A glutamate on one of the target's helices, a charged residue among largely hydrophobic neighbours, was the most distinctive feature of this site. The target was a HigA family addiction module antidote protein from Alphaproteobacteria, and the binder was an antibody Fv. All structures and outcomes here came from computer prediction, and real molecules might behave differently.

Target sequence: MPRTRTHPGEVLREEFMKPLNLSANALALALRVPATRIGDIIRTEKPRAVTADTAIRLARYFGTSPEFWLNLQSAYDLSCTLADRGAAIERDVRPRKEVAA

Starting antibody: VH: QVQLVESGGGLIQPGGSLRLSCAVSGFTFSDYRMTWVRQAPGKGLEWVSVISKLDVEFYADSVVGRFTISRDNSKNTLYLQMNSLRAEDTAVYYCASQELSPPSFGSMQYWGQGTLVTVSS VL: DIQMTQSPSTLSASVGDRVTITCRASQSISNWLAWYQQKPGKAPKLLIYDISKLQSGVPSRFSGSGSGTEFTLTISSLQPDDFATYYCQQANLQGIATFGQGTKVDIK

Computed backbone of the complex, before any changes:
Amino acid sequence: MPRTRTHPGEVLREEFMKPLNLSANALALALRVPATRIGDIIRTEKPRAVTADTAIRLARYFGTSPEFWLNLQSAYDLSCTLADRGAAIERDVRPRKEVAA
Amino acid sequence: QVQLVESGGGLIQPGGSLRLSCAVSGFTFSDYRMTWVRQAPGKGLEWVSVISKLDVEFYADSVVGRFTISRDNSKNTLYLQMNSLRAEDTAVYYCASQELSPPSFGSMQYWGQGTLVTVSS
Amino acid sequence: DIQMTQSPSTLSASVGDRVTITCRASQSISNWLAWYQQKPGKAPKLLIYDISKLQSGVPSRFSGSGSGTEFTLTISSLQPDDFATYYCQQANLQGIATFGQGTKVDIK
Repeated sequence: MPRTRTHPGEVLREEFMKPLNLSANALALALRVPATRIGDIIRTEKPRAVTADTAIRLARYFGTSPEFWLNLQSAYDLSCTLADRGAAIERDVRPRKEVAA
Repeated sequence: QVQLVESGGGLIQPGGSLRLSCAVSGFTFSDYRMTWVRQAPGKGLEWVSVISKLDVEFYADSVVGRFTISRDNSKNTLYLQMNSLRAEDTAVYYCASQELSPPSFGSMQYWGQGTLVTVSS
Repeated sequence: DIQMTQSPSTLSASVGDRVTITCRASQSISNWLAWYQQKPGKAPKLLIYDISKLQSGVPSRFSGSGSGTEFTLTISSLQPDDFATYYCQQANLQGIATFGQGTKVDIK
């Protein structure tokens, strides 16, 4: 079974916001984004993806790189897709070398 | 009460591999970041790696690509897989907890006794 | 990358002396500055966190101060148990940590 990776919203909530006692509303104000964007990113059900714009704002505010957030998002998306559709994709798409042979 | 016990150290040749373990008891392991800190003989403390409670990993430049930190919360155990070992990796390796909450954020309250890794030809 | 530089590297002192150790950061850091004591063959022991707060069980003769880039550890009246090496340490929000190179306090 492929392992689902942690969504960047969970990392933001648990590892940044909670230790700093930082609310979603306070963070949204600091980032100059709507509060619903932060709420949607950190929620447990169907979390919103972290985009490049949000990643740059988070990076500037928290002192990370933008790639920190984007790499977490990519790992999450890849892990979810592999778990959901990986076997079907492997059956449906043949490697170019295998097709040529 | 609180115990962190490292194991897996030893003598190895350059290019070899070792896996260190750190068995933890006496606190809720899953609530902490866990850290490896090493100390070469007669030298100072050097941070090596940290793993967050959500399995996010960071490494010192000197070890990135060669070392892998991991944790198993069901076994209360922290690991360090060390590959492509070099003479400069010779050190006592400590595991330590890292605090996530203010005011003690980032401090390392609980330490193991250390395990010696010697890399020599 | 934040670098932590301690001074002095070594000092000699007598029981009863006031001892001051300085730690300088290469750039301004938050309040997440800690001090550790280490004796030969032992693991480091946390003394001070949050720049100035004493860890439980640490004698009140230890104190910490500072802000921005410069921080100090002070032992108001050195005791025999205090001959050791002292390290400062900072960490960022991601948990990446940096130690100073250490200050050895020797008996005079």

Antibody residues are marked HC (heavy chain) or LC (light chain), and unmarked residues belong to the target. Numbering is sequential along each chain and follows no antibody scheme.

That glutamate, Glu15, began with a salt bridge to HC Arg33 in CDR-H1 and a hydrogen bond to HC Ser52 in CDR-H2. Further along CDR-H2, HC Leu54 lay against Thr6, Glu10, Val11, Glu14 and Glu15, while HC Val56 and HC Phe58 met Phe68. CDR-H3 rested on Pro19, LC Trp32 on Leu20, and LC Leu93 on Phe16, Leu20 and Phe62. Each round altered the best design so far, called the template, and was compared with it.

Round 1 introduced HC p.Ser52His, and the modelled interaction got stronger. The serine's hydrogen bond to Glu15 gave way to a histidine ring packed against that residue. Nearby, HC Arg33 gained a hydrogen bond to the Glu15 backbone, and HC Lys53 packed on Glu15 and formed a salt bridge with Glu14. The larger polar side chain may have seated the loop better against this acidic helix. The variant became the template.

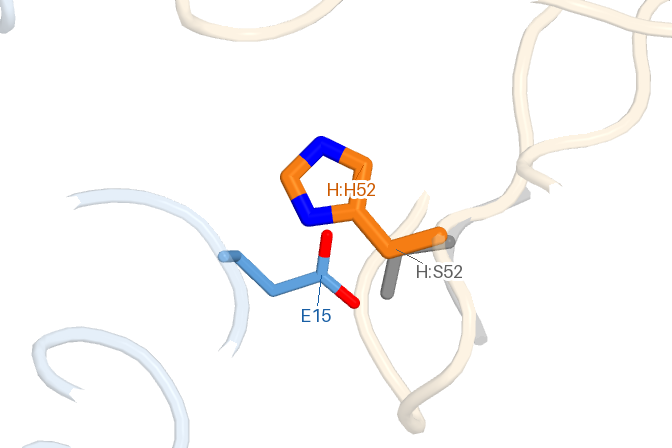
HC p.Ser52His beside Glu15, with the old side chain in gray, the new one in orange and the target's residues in blue. Throughout, dashed lines are the polar contacts of just the one model drawn; some don't hold up in repeat predictions, and the text doesn't count them.

In round 2, HC p.Asp55Gly/p.Pro103Glu ranked far worse. HC Asp55 had only grazed Arg5 and Thr6, and HC Pro103, in CDR-H3, had no lasting contact with the target. The variant could not be placed reliably, and the old contacts did not explain why. Adding a glycine and removing a proline can both loosen a loop, so loop shape was one possible cause.

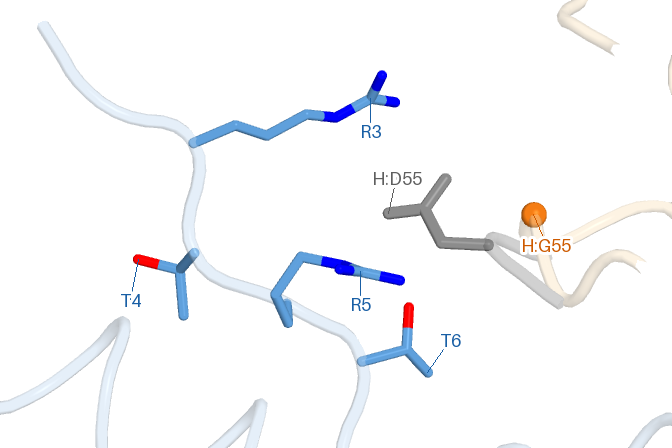
HC p.Asp55Gly, overlaid on the template's pose, with Arg3, Thr4, Arg5 and Thr6.

Round 3 tried HC p.Lys53Gln/p.Phe105Ile, which also ranked far worse. The lysine had paired with Glu14, and the CDR-H3 phenylalanine had packed against Pro19. Glutamine lacks the lysine's charge, and isoleucine lacks the flat aromatic face that suits a proline ring. No dependable pose emerged, and either loss could have been responsible.

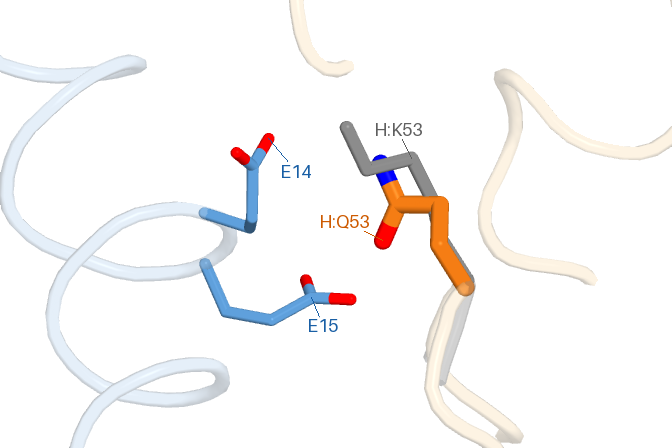
HC p.Lys53Gln, superimposed on the template's pose, near Glu14 and Glu15.

With HC p.Phe58Leu/LC p.Leu93Met in round 4, the modelled interaction became much stronger. Both positions kept their partners: Phe68 for HC Leu58, and Phe16, Leu20 and Phe62 for LC Met93 in CDR-L3. HC His52 now reached Phe68, HC Val56 gained contact with Leu72, and the HC Leu54 backbone hydrogen-bonded to Thr6. The Glu14 salt bridge and the bond from HC Arg33 to the Glu15 backbone disappeared.

A smaller leucine and a flexible methionine plausibly let the hydrophobic surfaces fit more closely, though neither could be credited alone. Both were carried into the new template.

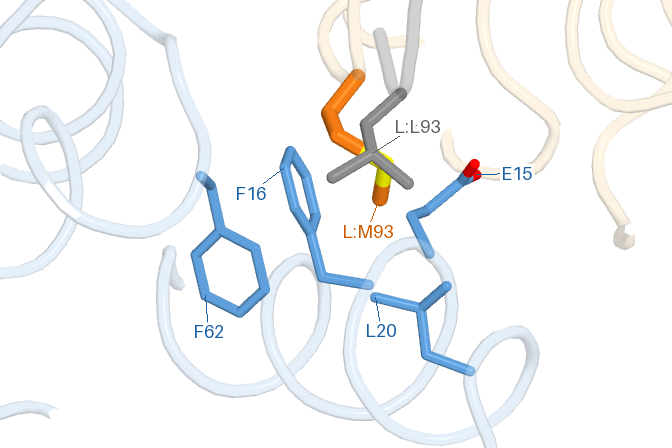
LC p.Leu93Met with Glu15, Phe16, Leu20 and Phe62.

HC p.Ser101Thr, in round 5, left the ranking about level. Serine and threonine alike just brushed Pro19, so the added methyl group apparently found little to do at this CDR-H3 position. The template stayed as it was.

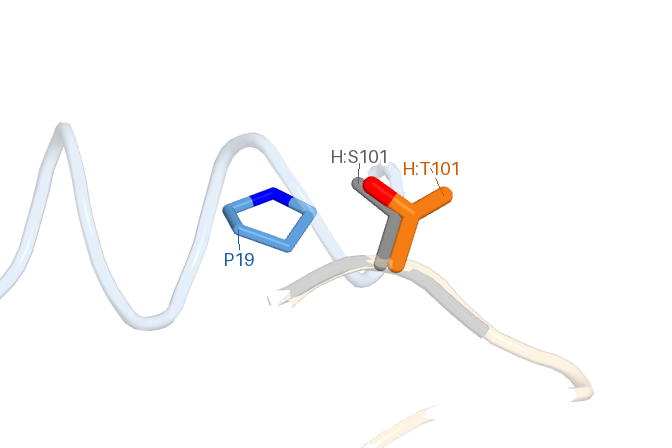
HC p.Ser101Thr next to Pro19.

Round 6 brought LC p.Met93Tyr/p.Gln94Tyr and a much weaker modelled interaction. LC Tyr93 retained the methionine's partners. LC Gln94 had packed on Thr64 and Phe68 and hydrogen-bonded to the Ser65 backbone; its replacement bonded to the Gly63 backbone instead and spread onto Phe16 and Gly63. Although HC Phe105 gained Leu20, HC Leu54 lost Thr6 and HC Leu100 lost Glu15. The bulky rings may have shifted the antibody at the heavy chain's expense.

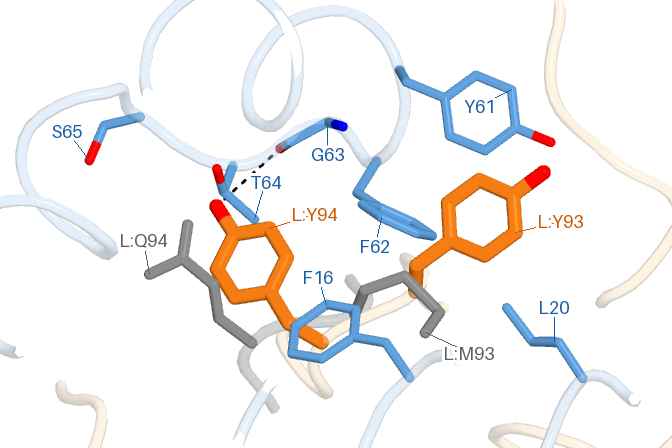
LC p.Met93Tyr/p.Gln94Tyr among Phe16, Leu20, Tyr61, Phe62, Gly63, Thr64 and Ser65.

In round 7, HC p.Val56Asn weakened the modelled interaction. Valine had nestled against Val11, Phe68 and Leu72, whereas asparagine only skimmed Val11 and Leu72. HC Lys53 and HC Leu100 also stopped packing on Glu15, and the backbone bond from HC Leu54 to Thr6 was lost. An amide is costly to bury without hydrogen-bond partners, which probably made it a poor match for this nonpolar patch.

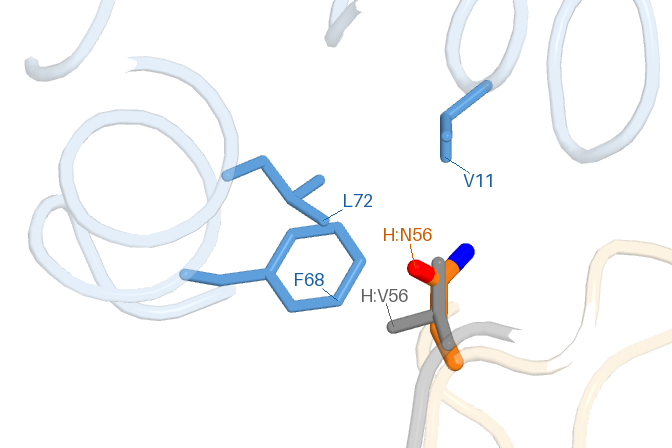
HC p.Val56Asn with Val11, Phe68 and Leu72.

Round 8 tested LC p.Gln94Tyr alone, and it ranked far below the template. The tyrosine packed on Phe16, Thr64 and Phe68 but did not replace the hydrogen bond to Ser65. HC His52 lost Phe68, HC Leu100 lost Glu15, and HC Pro102 lost Leu20. This change was therefore enough for a large setback, and round 6 said little about LC Tyr93. The position seemed to need a slimmer side chain able to bond to the target's loop.

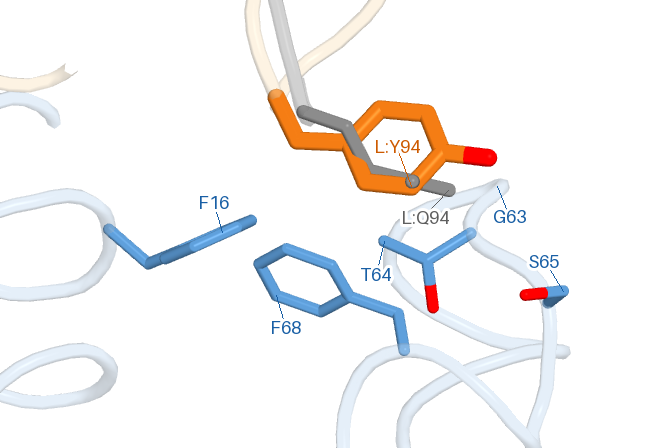
LC p.Gln94Tyr with Phe16, Gly63, Thr64, Ser65 and Phe68.

For round 9 the change was HC p.Asp55Gly by itself, and the modelled interaction was essentially unchanged. The aspartate had only a glancing contact with Arg3, and glycine made no persistent contact. This shifted suspicion for round 2 toward HC p.Pro103Glu or the combination, although the template had changed since then. The glycine was not kept.

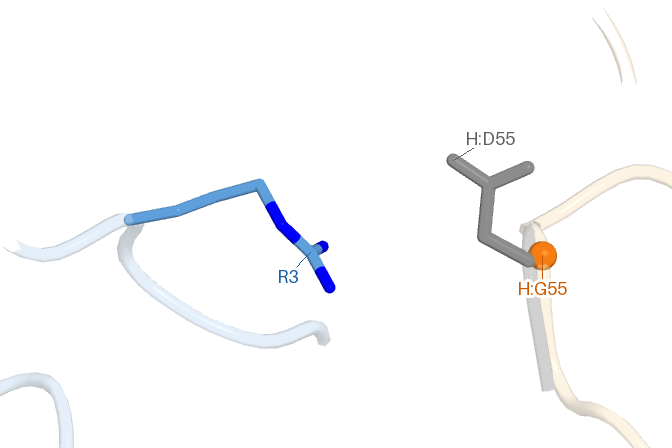
HC p.Asp55Gly near Arg3.

HC p.Leu54Ile/p.Val56Phe made the modelled interaction far weaker in round 10. Isoleucine still packed on Glu10, Val11, Glu14 and Glu15, but lost Thr6 and the leucine's backbone hydrogen bonds to Thr6 and Glu15. Phenylalanine kept Phe68 and Leu72 but lost Val11. HC His52 left Phe68, and a new salt bridge from HC Asp55 to Arg3 did not compensate. Branching near the backbone at one position, or bulk at the other, may have displaced CDR-H2 even though both residues remained hydrophobic.

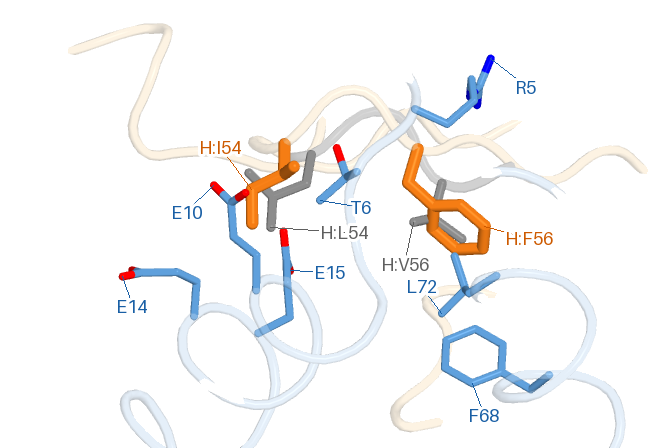
HC p.Leu54Ile/p.Val56Phe with Arg5, Thr6, Glu10, Glu14, Glu15, Phe68 and Leu72.

Round 11, HC p.Asp55Glu, ranked about the same as the template. The longer acid turned a faint contact with Arg3 into a salt bridge. An ion pair with a probably exposed, mobile residue near the target's N terminus may gain little over solvation by water. The aspartate was retained.

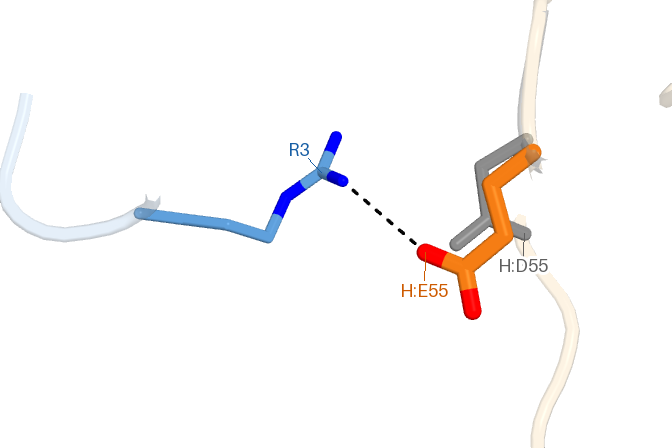
HC p.Asp55Glu and Arg3.

In round 12, HC p.Lys53Ser/LC p.Gln94Glu made no real difference to the ranking. Serine hydrogen-bonded to Glu15 in place of the lysine's packing and backbone bond, and glutamate reproduced the glutamine's contacts with Thr64, Ser65 and Phe68. HC His52 gained a hydrogen bond to Glu15, and the HC Asp55 backbone gained one to Arg5. Packing on Glu14, Pro19 and Leu20 was reduced, so gains and losses may have cancelled. Neither change was adopted, but the lysine was evidently replaceable in this setting.

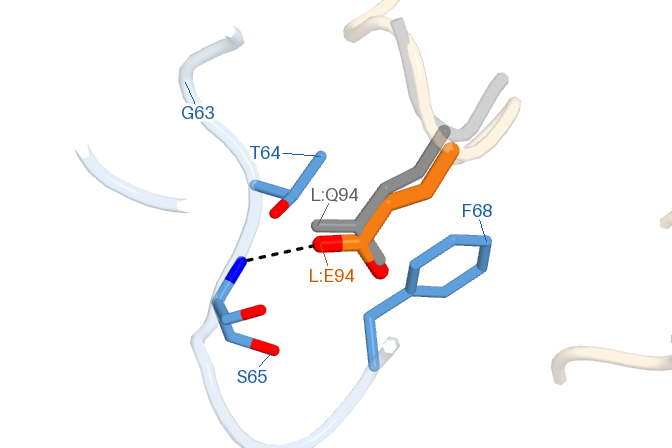
LC p.Gln94Glu with Gly63, Thr64, Ser65 and Phe68.

The modelled interaction got weaker with HC p.His52Ser/p.Leu58Asn in round 13. Serine restored the original hydrogen bond to Glu15 but gave up the histidine's packing on Glu15 and Phe68, and asparagine scarcely reached Phe68. LC Met93 also lost Phe62, and HC Pro102 lost Leu20. Both changes withdrew cover from Phe68, a likely reason for the decline, though their shares could not be separated.

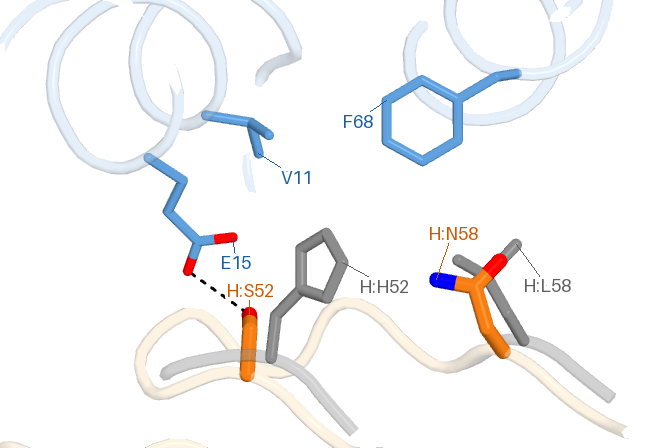
HC p.His52Ser/p.Leu58Asn with Val11, Glu15 and Phe68.

Round 14 made the single change HC p.Leu54Asn, which ranked far worse. Asparagine touched Thr6 and hydrogen-bonded to Glu10, but the leucine's packing along the helix and its backbone hydrogen bonds were gone. A short neutral amide apparently offered too little in exchange for that broad contact.

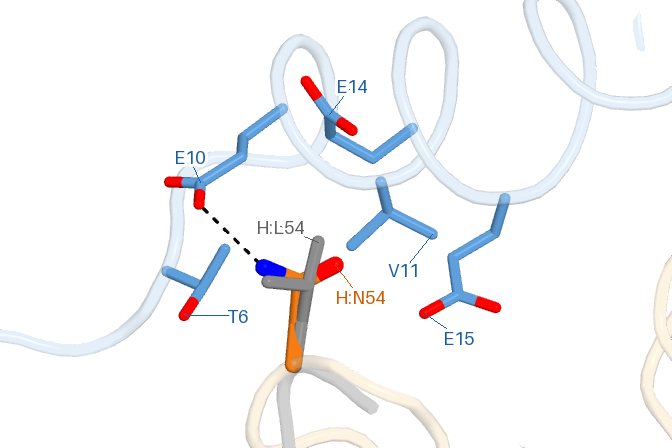
HC p.Leu54Asn with Thr6, Glu10, Val11, Glu14 and Glu15.

In round 15, HC p.Leu54Arg/LC p.Ile51Thr strengthened the modelled interaction. Arginine also gave up the leucine's packing, but it formed a salt bridge with Glu10 and a hydrogen bond to Thr6, despite lying close to the positive Arg3. Its neighbour HC Asp55 now packed and paired with Arg5 and hydrogen-bonded to the Thr6 backbone. This charged network may have supplied the compensation that asparagine could not.

Neither residue at LC position 51, in CDR-L2, made steady contact with the target. The arginine was thus the likelier contributor, although it was not tested alone. The template took on both changes.

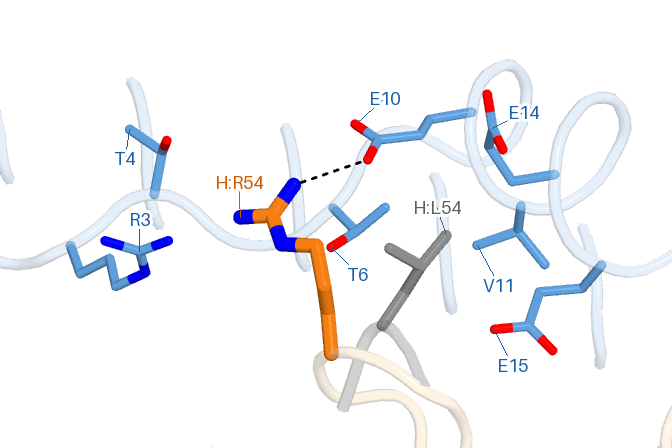
HC p.Leu54Arg with Arg3, Thr4, Thr6, Glu10, Val11, Glu14 and Glu15.

Round 16 combined HC p.Ser101Ile/LC p.Gln94Glu and ranked worse. Isoleucine, like serine, hardly met Pro19, while glutamate kept the glutamine's contacts and added a hydrogen bond to Ser65. These contacts did not account for the decline, and neither change could be singled out.

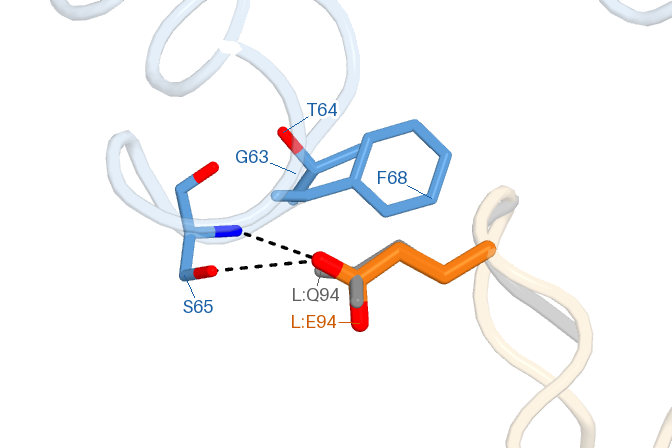
LC p.Gln94Glu beside Gly63, Thr64, Ser65 and Phe68.

HC p.Arg33Val/p.Glu57Leu, in round 17, ranked far worse. HC Arg33 had formed a salt bridge with Glu15, and HC Glu57 one with Arg5. With hydrophobic side chains at both positions, the prediction no longer settled on a trustworthy pose. Leaving those target charges without these partners was a plausible cause, but the importance of each bridge remained unknown.

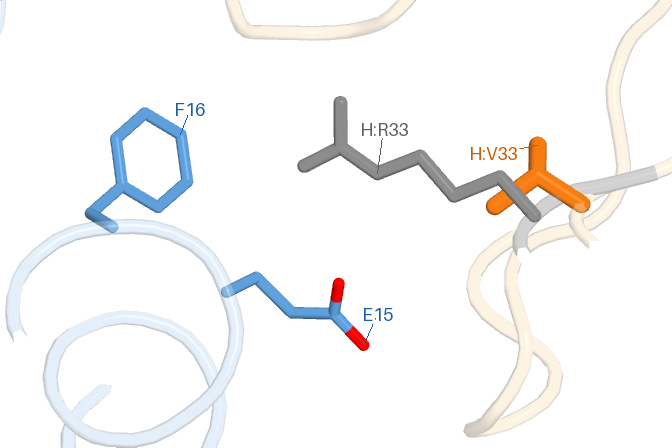
HC p.Arg33Val with Glu15 and Phe16.

The best design overall was the template from round 15, carrying HC p.Ser52His/p.Leu54Arg/p.Phe58Leu and LC p.Ile51Thr/p.Leu93Met. It ranked far better than the starting antibody, and its interface was predicted with confidence.

Final antibody: VH: QVQLVESGGGLIQPGGSLRLSCAVSGFTFSDYRMTWVRQAPGKGLEWVSVIHKRDVELYADSVVGRFTISRDNSKNTLYLQMNSLRAEDTAVYYCASQELSPPSFGSMQYWGQGTLVTVSS VL: DIQMTQSPSTLSASVGDRVTITCRASQSISNWLAWYQQKPGKAPKLLIYDTSKLQSGVPSRFSGSGSGTEFTLTISSLQPDDFATYYCQQANMQGIATFGQGTKVDIK

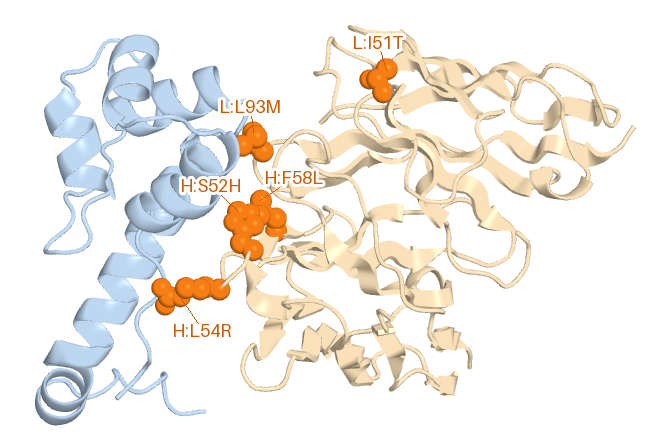
The final complex, with the target in pale blue, the antibody in pale orange and the side chains that differ from the start as orange spheres.

Taken together, the predictions favored complementary charges on the polar side of the site: HC Arg33 at Glu15, HC Arg54 at Glu10, and HC Asp55 and HC Glu57 at Arg5. Leucine also served at HC position 54, through packing, whereas asparagine did poorly. Around Phe68 and Leu72 they favored moderate, mostly nonpolar side chains, HC Val56 and HC Leu58, with HC His52 spanning Glu15 and Phe68. The light chain was best served by a flexible hydrophobic Met93 against Phe16, Leu20 and Phe62, and by a slender, polar Gln94 bonding to the Ser65 backbone. HC Leu100, HC Pro102 and LC Trp32 covered Pro19 and Leu20.

The predictions argued against asparagine on the Phe68 patch, tyrosine at LC position 94, and removing HC Arg33 and HC Glu57 together. They also gave reason for caution with HC Pro103 and HC Phe105, each altered only within a pair that lost its pose. Adding a salt bridge to Arg3 or enlarging HC Ser101 brought no predicted gain.